A phenylalanine sits in a loop just past the end of a short strand, offering its flat, greasy ring to a binder. It belongs to our target, a tail assembly chaperone from Caballeronia, possibly just one domain of the full protein. The structures and outcomes described here all come from computation, and none has been measured.

The target sequence: MPRKIEQRTEGVAFDCHVPDNVTEIYADGASEIQFGMPMSRILFHSVTKPADGQSPEERVARLALVLPTSALLELVANIATNTTPEVAESTKAAMAGFLGHVSTQIGRLVDITAAKKK

The starting design, a 69-residue minibinder: SKSILEEIEDSYDEVKGNKEALINDIRENAPALSDSSKEQLISMTKAPDFSKEDFKIVALMLLLAAFIQ

Here is the predicted structure of the unmutated complex.
Amino acid sequence: MPRKIEQRTEGVAFDCHVPDNVTEIYADGASEIQFGMPMSRILFHSVTKPADGQSPEERVARLALVLPTSALLELVANIATNTTPEVAESTKAAMAGFLGHVSTQIGRLVDITAAKKK
Amino acid sequence: SKSILEEIEDSYDEVKGNKEALINDIRENAPALSDSSKEQLISMTKAPDFSKEDFKIVALMLLLAAFIQ
């Protein structure tokens, strides 16, 4: 069924029409970010052969998503606005490595050069 | 509690005082960034006019790279 996403908040008003035939591409994850100005790319991959202890995981890129760098930064900023360490801890299992890594990256930036060391 | 974005924004003055640490994080702790992306972000960080908005760009790209790993 086609649908419409509506947003009507202060400063944000849009309609986004979602037809039945939106292309779906399966990806196991993203392998690379290509930051640029004014455009950036994210390469999404599928795993073609899992790692087996002796050989590395083999991947093939399936999609290069190209978007304005400002749009990419806004997306990441929105995620960073809506994520706290408290929320991170409450979603322990599948997210523990991810959110622990995020906290560590931010902590490294802050700890080396900022007040969080105190 | 503070969001991750607020922690990033609040860190600028101290990061500006020790850019070398940020450069090392770009080099060593962001394998999802392409080599050219790393060079661009490092060049931004080294610039004498490295602003709070520039820092926010670098920090958000490091955060994205962390998500992708």
């Amino acid at each position: 069924m086609p649908r419409k996403i509506e947003q009507r908040t202060e400063g944000v008003a849009f309609d986004c029409h979602v037809p039945d035939n939106v292309t779906e591409i399966y990806a196991d994850g993203a392998s690379e970010i290509q930051f640029g100005m004014p455009m950036s790319r994210i390469l999404f991959h599928s795993v073609t052969k899992p790692a087996d202890g002796q050989s590395p995981e083999e991947r093939v890129a399936r999609l290069a998503l190209v978007l304005p760098t400002s749009a990419l930064l806004e997306l990441v900023a929105n995620i960073a606005t809506n994520t706290t360490p408290e929320v991170a801890e409450s979603t322990k299992a599948a997210m523990a490595g991810f959110l622990g890594h995020v906290s560590t990256q931010i902590g490294r930036l802050v700890d080396i050069t900022a007040a969080k060391k105190k | 509690s503070k969001s991750i974005l607020e922690e990033i924004e609040d860190s600028y003055d101290e990061v500006k005082g020790n850019k070398e640490a940020l450069i090392n994080d770009i080099r060593e702790n962001a394998p999802a960034l392409s080599d050219s992306s790393k060079e661009q972000l490092i060049s931004m960080t080294k610039a004498p006019d490295f602003s709070k908005e520039d820092f926010k760009i670098v920090a958000l790209m490091l955060l994205l790279a962390a998500f992708i790993q």

That phenylalanine is the target's F35. Beside it run the strand from A30 to Q34 and a helical surface that includes L73, V76, I79 and A80. The binder has four helices. Its third lies against F35, the preceding loop hydrogen-bonds to the strand, and its fourth covers the helical surface. Each mutant carries one change to the binder and is compared with the baseline, the best design so far.

What does L41K, in the binder's third helix, do?

Prediction: The change is predicted to be severely damaging. L41 packs against the target's F35, and with lysine there the model cannot place the binder reliably. A charged, flexible side chain is probably a poor substitute for leucine against an aromatic ring.

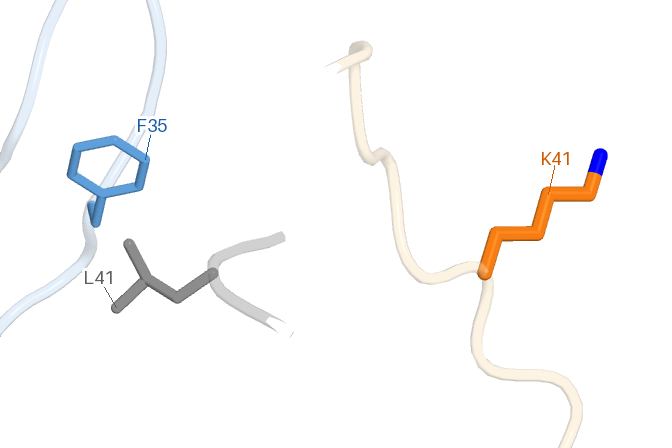
L41K beside target F35, overlaid on the baseline pose, with the old side chain gray, the new one orange and target residues blue. Dashes in these pictures mark polar contacts in a single prediction; only those that persist from model to model count as bonds in the text.

How does S11E fare in the first helix?

Prediction: Predicted binding is about the same. Serine only grazes the target's V110, and glutamate finds no lasting partner. The binder shifts, and its N29 and F67 lose their packing on the target's R108 and F98, apparently at little cost.

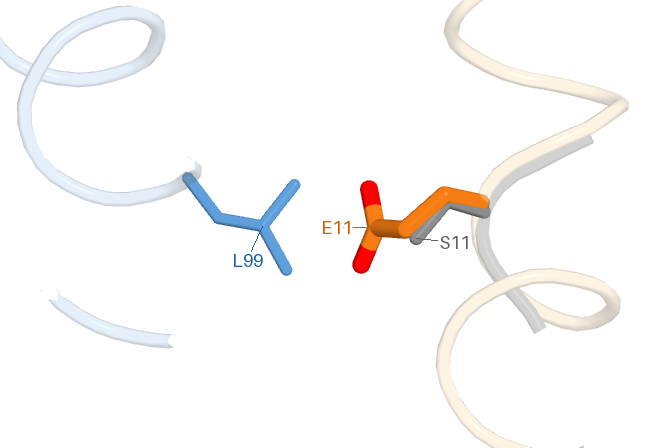
S11E with target L99, the old binder overlaid on the new pose.

What happens with L41S?

Prediction: This mutant is predicted to bind far more weakly. Leucine's packing on the target's F35 again gives way to an uncertain binding mode. Serine is small and uncharged, so lysine's charge cannot be the whole story. Both changes remove a branched, nonpolar side chain.

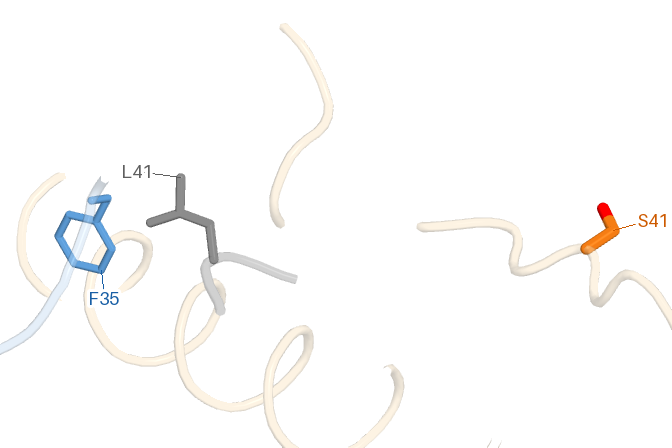
L41S beside target F35, overlaid on the baseline pose.

And L62R, in the fourth helix?

Prediction: Predicted binding is weaker. L62 only brushes the target's L109, yet the arginine mutant has no dependable placement. So light a contact hardly explains the result. The leucine may support the binder's own fold, or a charge may be unwelcome here.

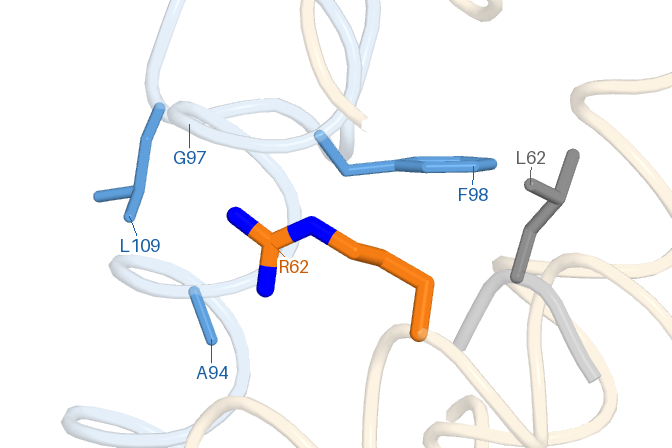
L62R with target A94, G97, F98 and L109.

What comes of E14K, a charge reversal in the first helix?

Prediction: It is predicted to be tolerated. Glutamate skims the target's T113, while lysine makes no consistent contact. Elsewhere, the binder's S1 gains a hydrogen bond to the target's E86, with no clear benefit.

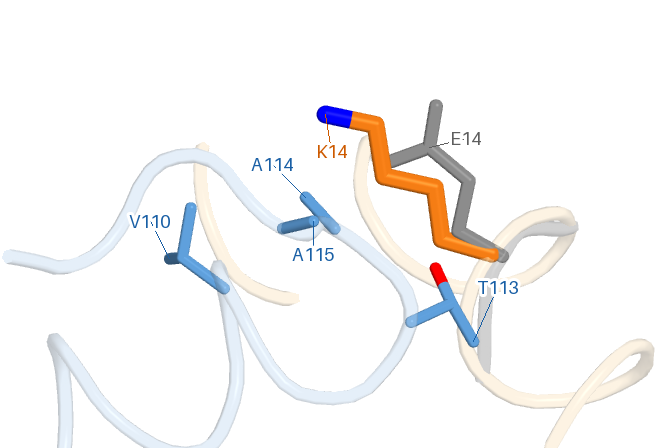
E14K with target V110, T113, A114 and A115.

How about S11N?

Prediction: The change leaves predicted binding essentially as it was. Asparagine gives up serine's faint contact with the target's V110, and the binder's N29 again leaves the target's R108. With both a charged and a neutral replacement accepted, position 11 seems to contribute little.

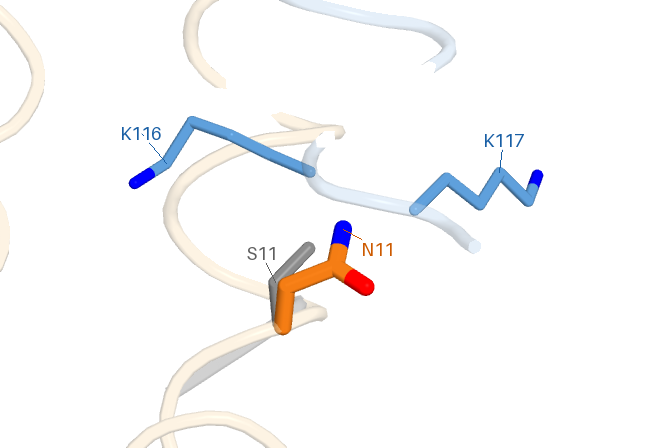
S11N with target K116 and K117, the old binder overlaid on the new pose.

Where does L41V leave the design?

Prediction: It is predicted to diminish binding sharply. Where leucine rests on the target's F35, valine yields no trustworthy arrangement of the complex. Valine is nonpolar too, but it is shorter and less at home in a helix. Together, the three substitutions suggest that this position needs leucine's reach and shape as well as its greasiness.

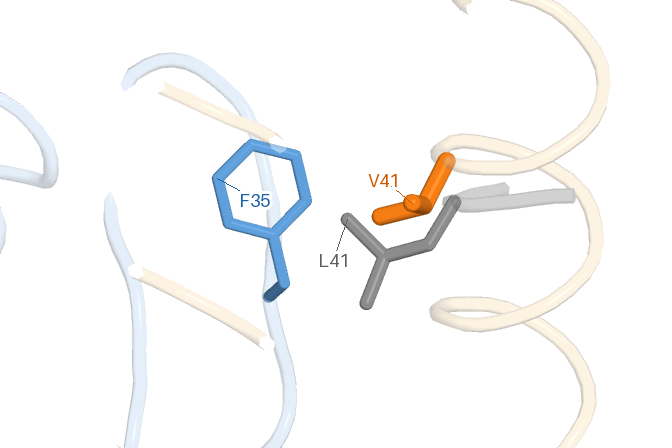
L41V beside target F35, overlaid on the baseline pose.

What is the effect of E14D?

Prediction: This mutant is predicted to bind about as tightly as the baseline. Aspartate keeps the negative charge on a shorter side chain and drops the marginal contact with the target's T113. The binder's L5 also stops packing on the target's T81. Neither charge nor length appears to matter much at position 14.

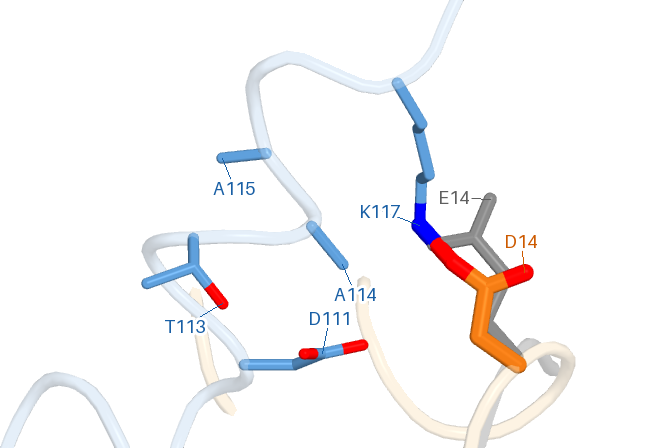
E14D with target D111, T113, A114, A115 and K117.

What does A21N do in the second helix?

Prediction: It is predicted to be tolerated. Alanine packs on the target's I112, whereas the polar asparagine holds no stable contact. The hydrogen bond from binder S1 to target E86 appears here too. The alanine's small patch of packing looks dispensable.

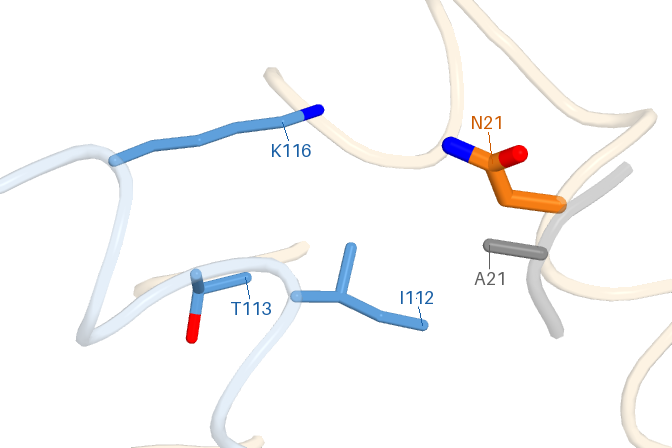
A21N with target I112, T113 and K116.

How does Q40R play out in the third helix?

Prediction: Predicted binding barely moves. Glutamine packs on the target's F35 and hydrogen-bonds to its backbone. Arginine loses that bond but keeps the packing and extends it to G36, while the binder's N29 parts from the target's R108. The long arginine stem may recover in packing what is lost in hydrogen bonding.

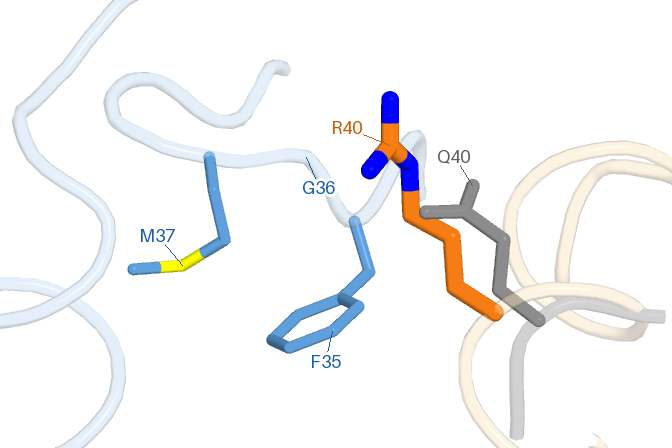
Q40R with target F35, G36 and M37.

What about A32L, in the loop before the third helix?

Prediction: The change is predicted to boost binding. Alanine contributes a backbone hydrogen bond to the target's I33. Leucine keeps it and also packs on S31 and I33, although the binder's N29 loses touch with the target's R108. With its backbone already held against the strand, a larger nonpolar side chain probably covers surface that alanine leaves open. A32L is carried forward as the new baseline.

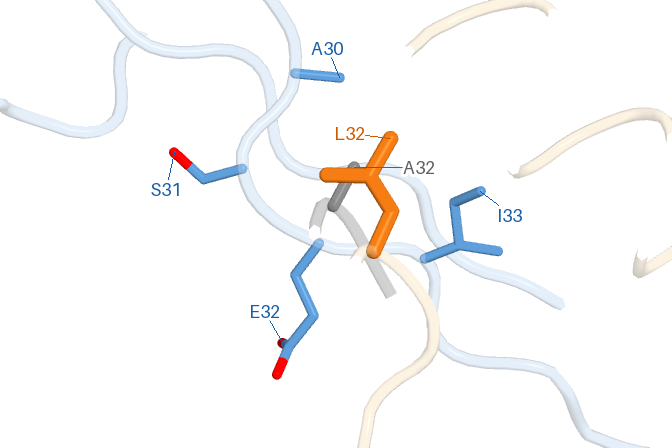
A32L with target A30, S31, E32 and I33.

What does Q69M do at the binder's C-terminus?

Prediction: This mutant is predicted to bind more weakly than the A32L baseline. Glutamine and methionine both make only glancing contact with the target's H101, but the neighboring binder residue, I68, loses its packing on the target's I33. That loss may be the cost, with the extra nonpolar side chain finding little to bury against.

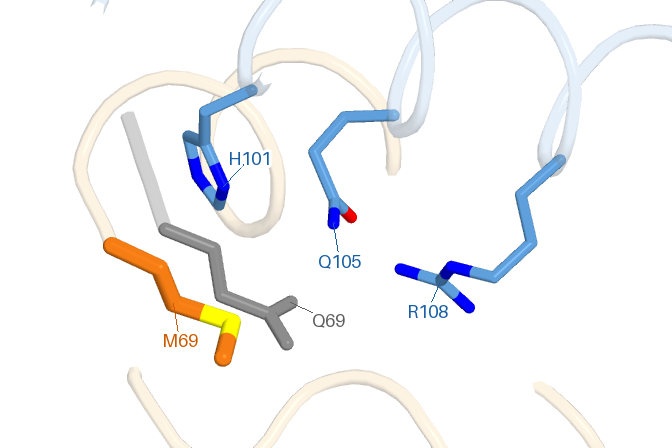
Q69M with target H101, Q105 and R108.

How does L63F fare in the fourth helix?

Prediction: The change is predicted to be advantageous. In the current baseline, L63 scarcely reaches the target's V76 and A80. Phenylalanine packs against both, and against I79 as well. Its broad ring likely fills a nonpolar space that leucine only partly occupies. L63F joins A32L in the baseline.

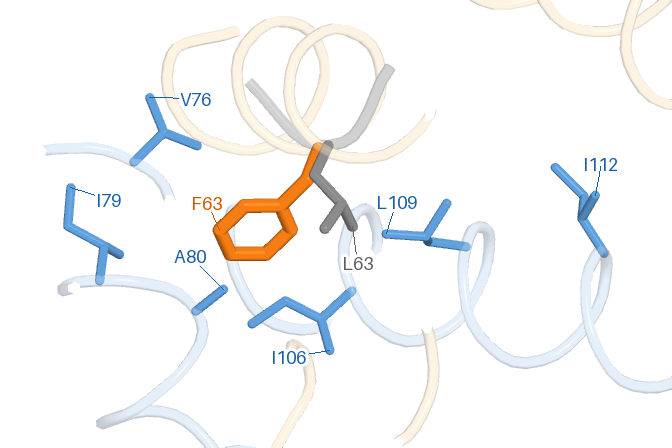
L63F with target V76, I79, A80, I106, L109 and I112.

And V15Q, in the first helix?

Prediction: Predicted binding holds about level. Valine has no persistent contact with the target, and the longer glutamine just reaches its L109. A polar side chain brushing a leucine would be expected to add little.

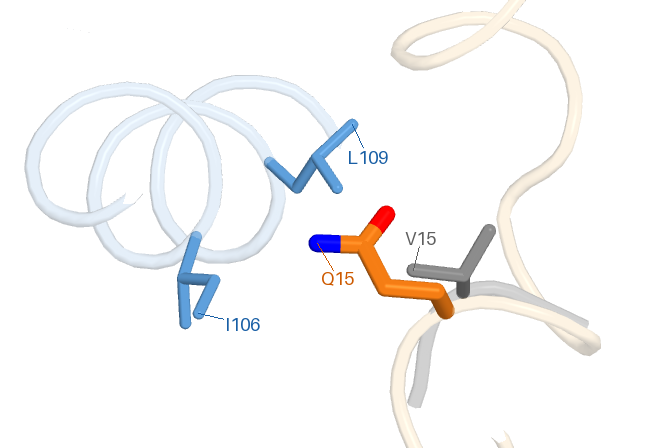
V15Q with target I106 and L109, the old binder overlaid on the new pose.

What follows from L60I, a swap of isomers in the fourth helix?

Prediction: It is predicted to be damaging. Leucine packs on the target's L73, V76 and A77. Isoleucine keeps L73 and V76 but loses A77, and the binder settles in a different position. Isoleucine branches closer to the backbone, which probably spoils the fit even though the size is unchanged.

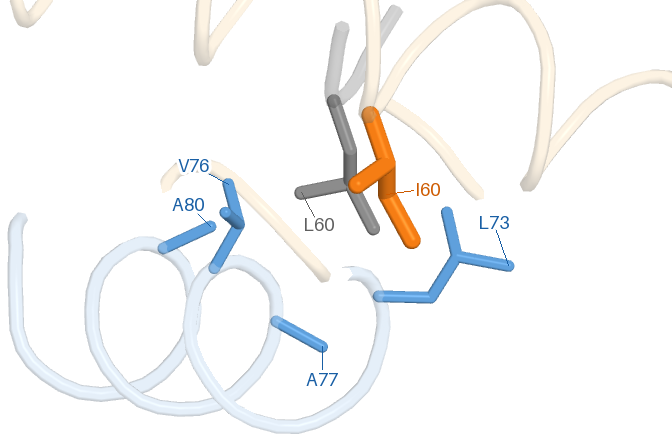
L60I with target L73, V76, A77 and A80.

What does L22V do in the second helix?

Prediction: The mutant is predicted to bind much like the baseline. Neither leucine nor valine reliably touches the target. The binder's S34 and M61 pick up packing on the target's Q34 and L72, respectively, without a clear gain, and the leucine stays.

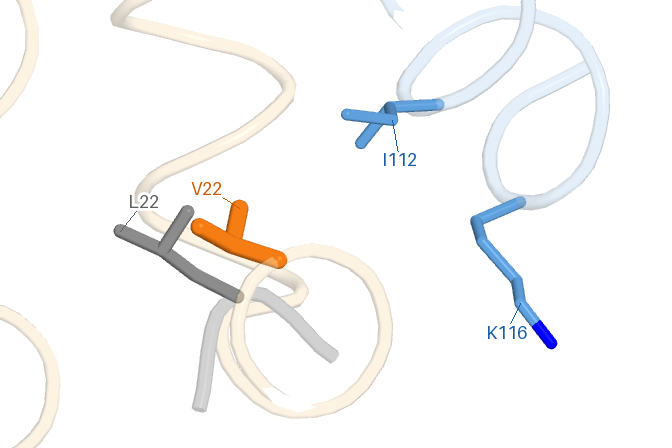
L22V with target I112 and K116.

The best design overall carries A32L and L63F. It is predicted to bind far more tightly than the starting design, with a confidently modelled interface.

Its sequence: SKSILEEIEDSYDEVKGNKEALINDIRENAPLLSDSSKEQLISMTKAPDFSKEDFKIVALMLFLAAFIQ

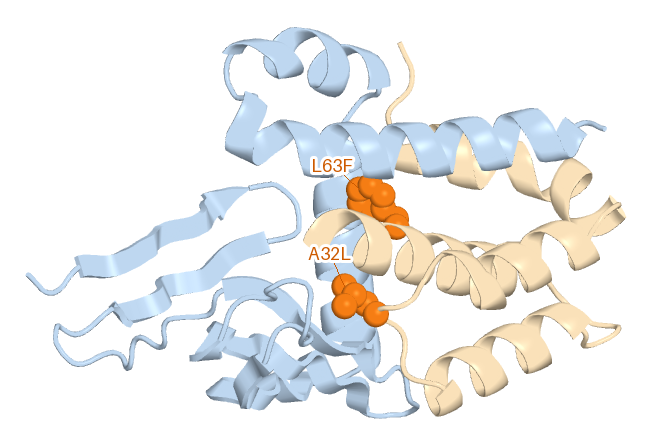
The final complex, with the target pale blue, the binder pale orange and the side chains changed from the start shown as orange spheres.

So what does this target want from a binder? The predictions favor nonpolar cover for its F35, supplied by binder L41 alongside M44, I57 and M61. Keep leucine at 41 and avoid lysine, serine or valine there. Binder S37 and Q40 hydrogen-bond to the target's backbone nearby, though arginine is an acceptable alternative at 40.

Along the target's strand, the predictions favor backbone hydrogen bonds from binder positions 32 and 34 to I33, with leucine rather than alanine at 32 to add packing. On the target's helical surface, they favor closely fitted nonpolar side chains: leucine rather than isoleucine at binder position 60, and phenylalanine at 63 to cover V76, I79 and A80. The binder's L64, F67 and I68 extend this nonpolar face, and its I4 and L5 hold the region around target A80, though none of these was varied.

Avoid arginine at binder position 62 and methionine at 69, since both weaken predicted binding despite lying at the fringe of the interface. Positions 11, 14, 15, 21 and 22 accept the substitutions tried but gain nothing clear from them. The predicted gains come from larger nonpolar side chains at 32 and 63, where the target has surface within reach for them to cover.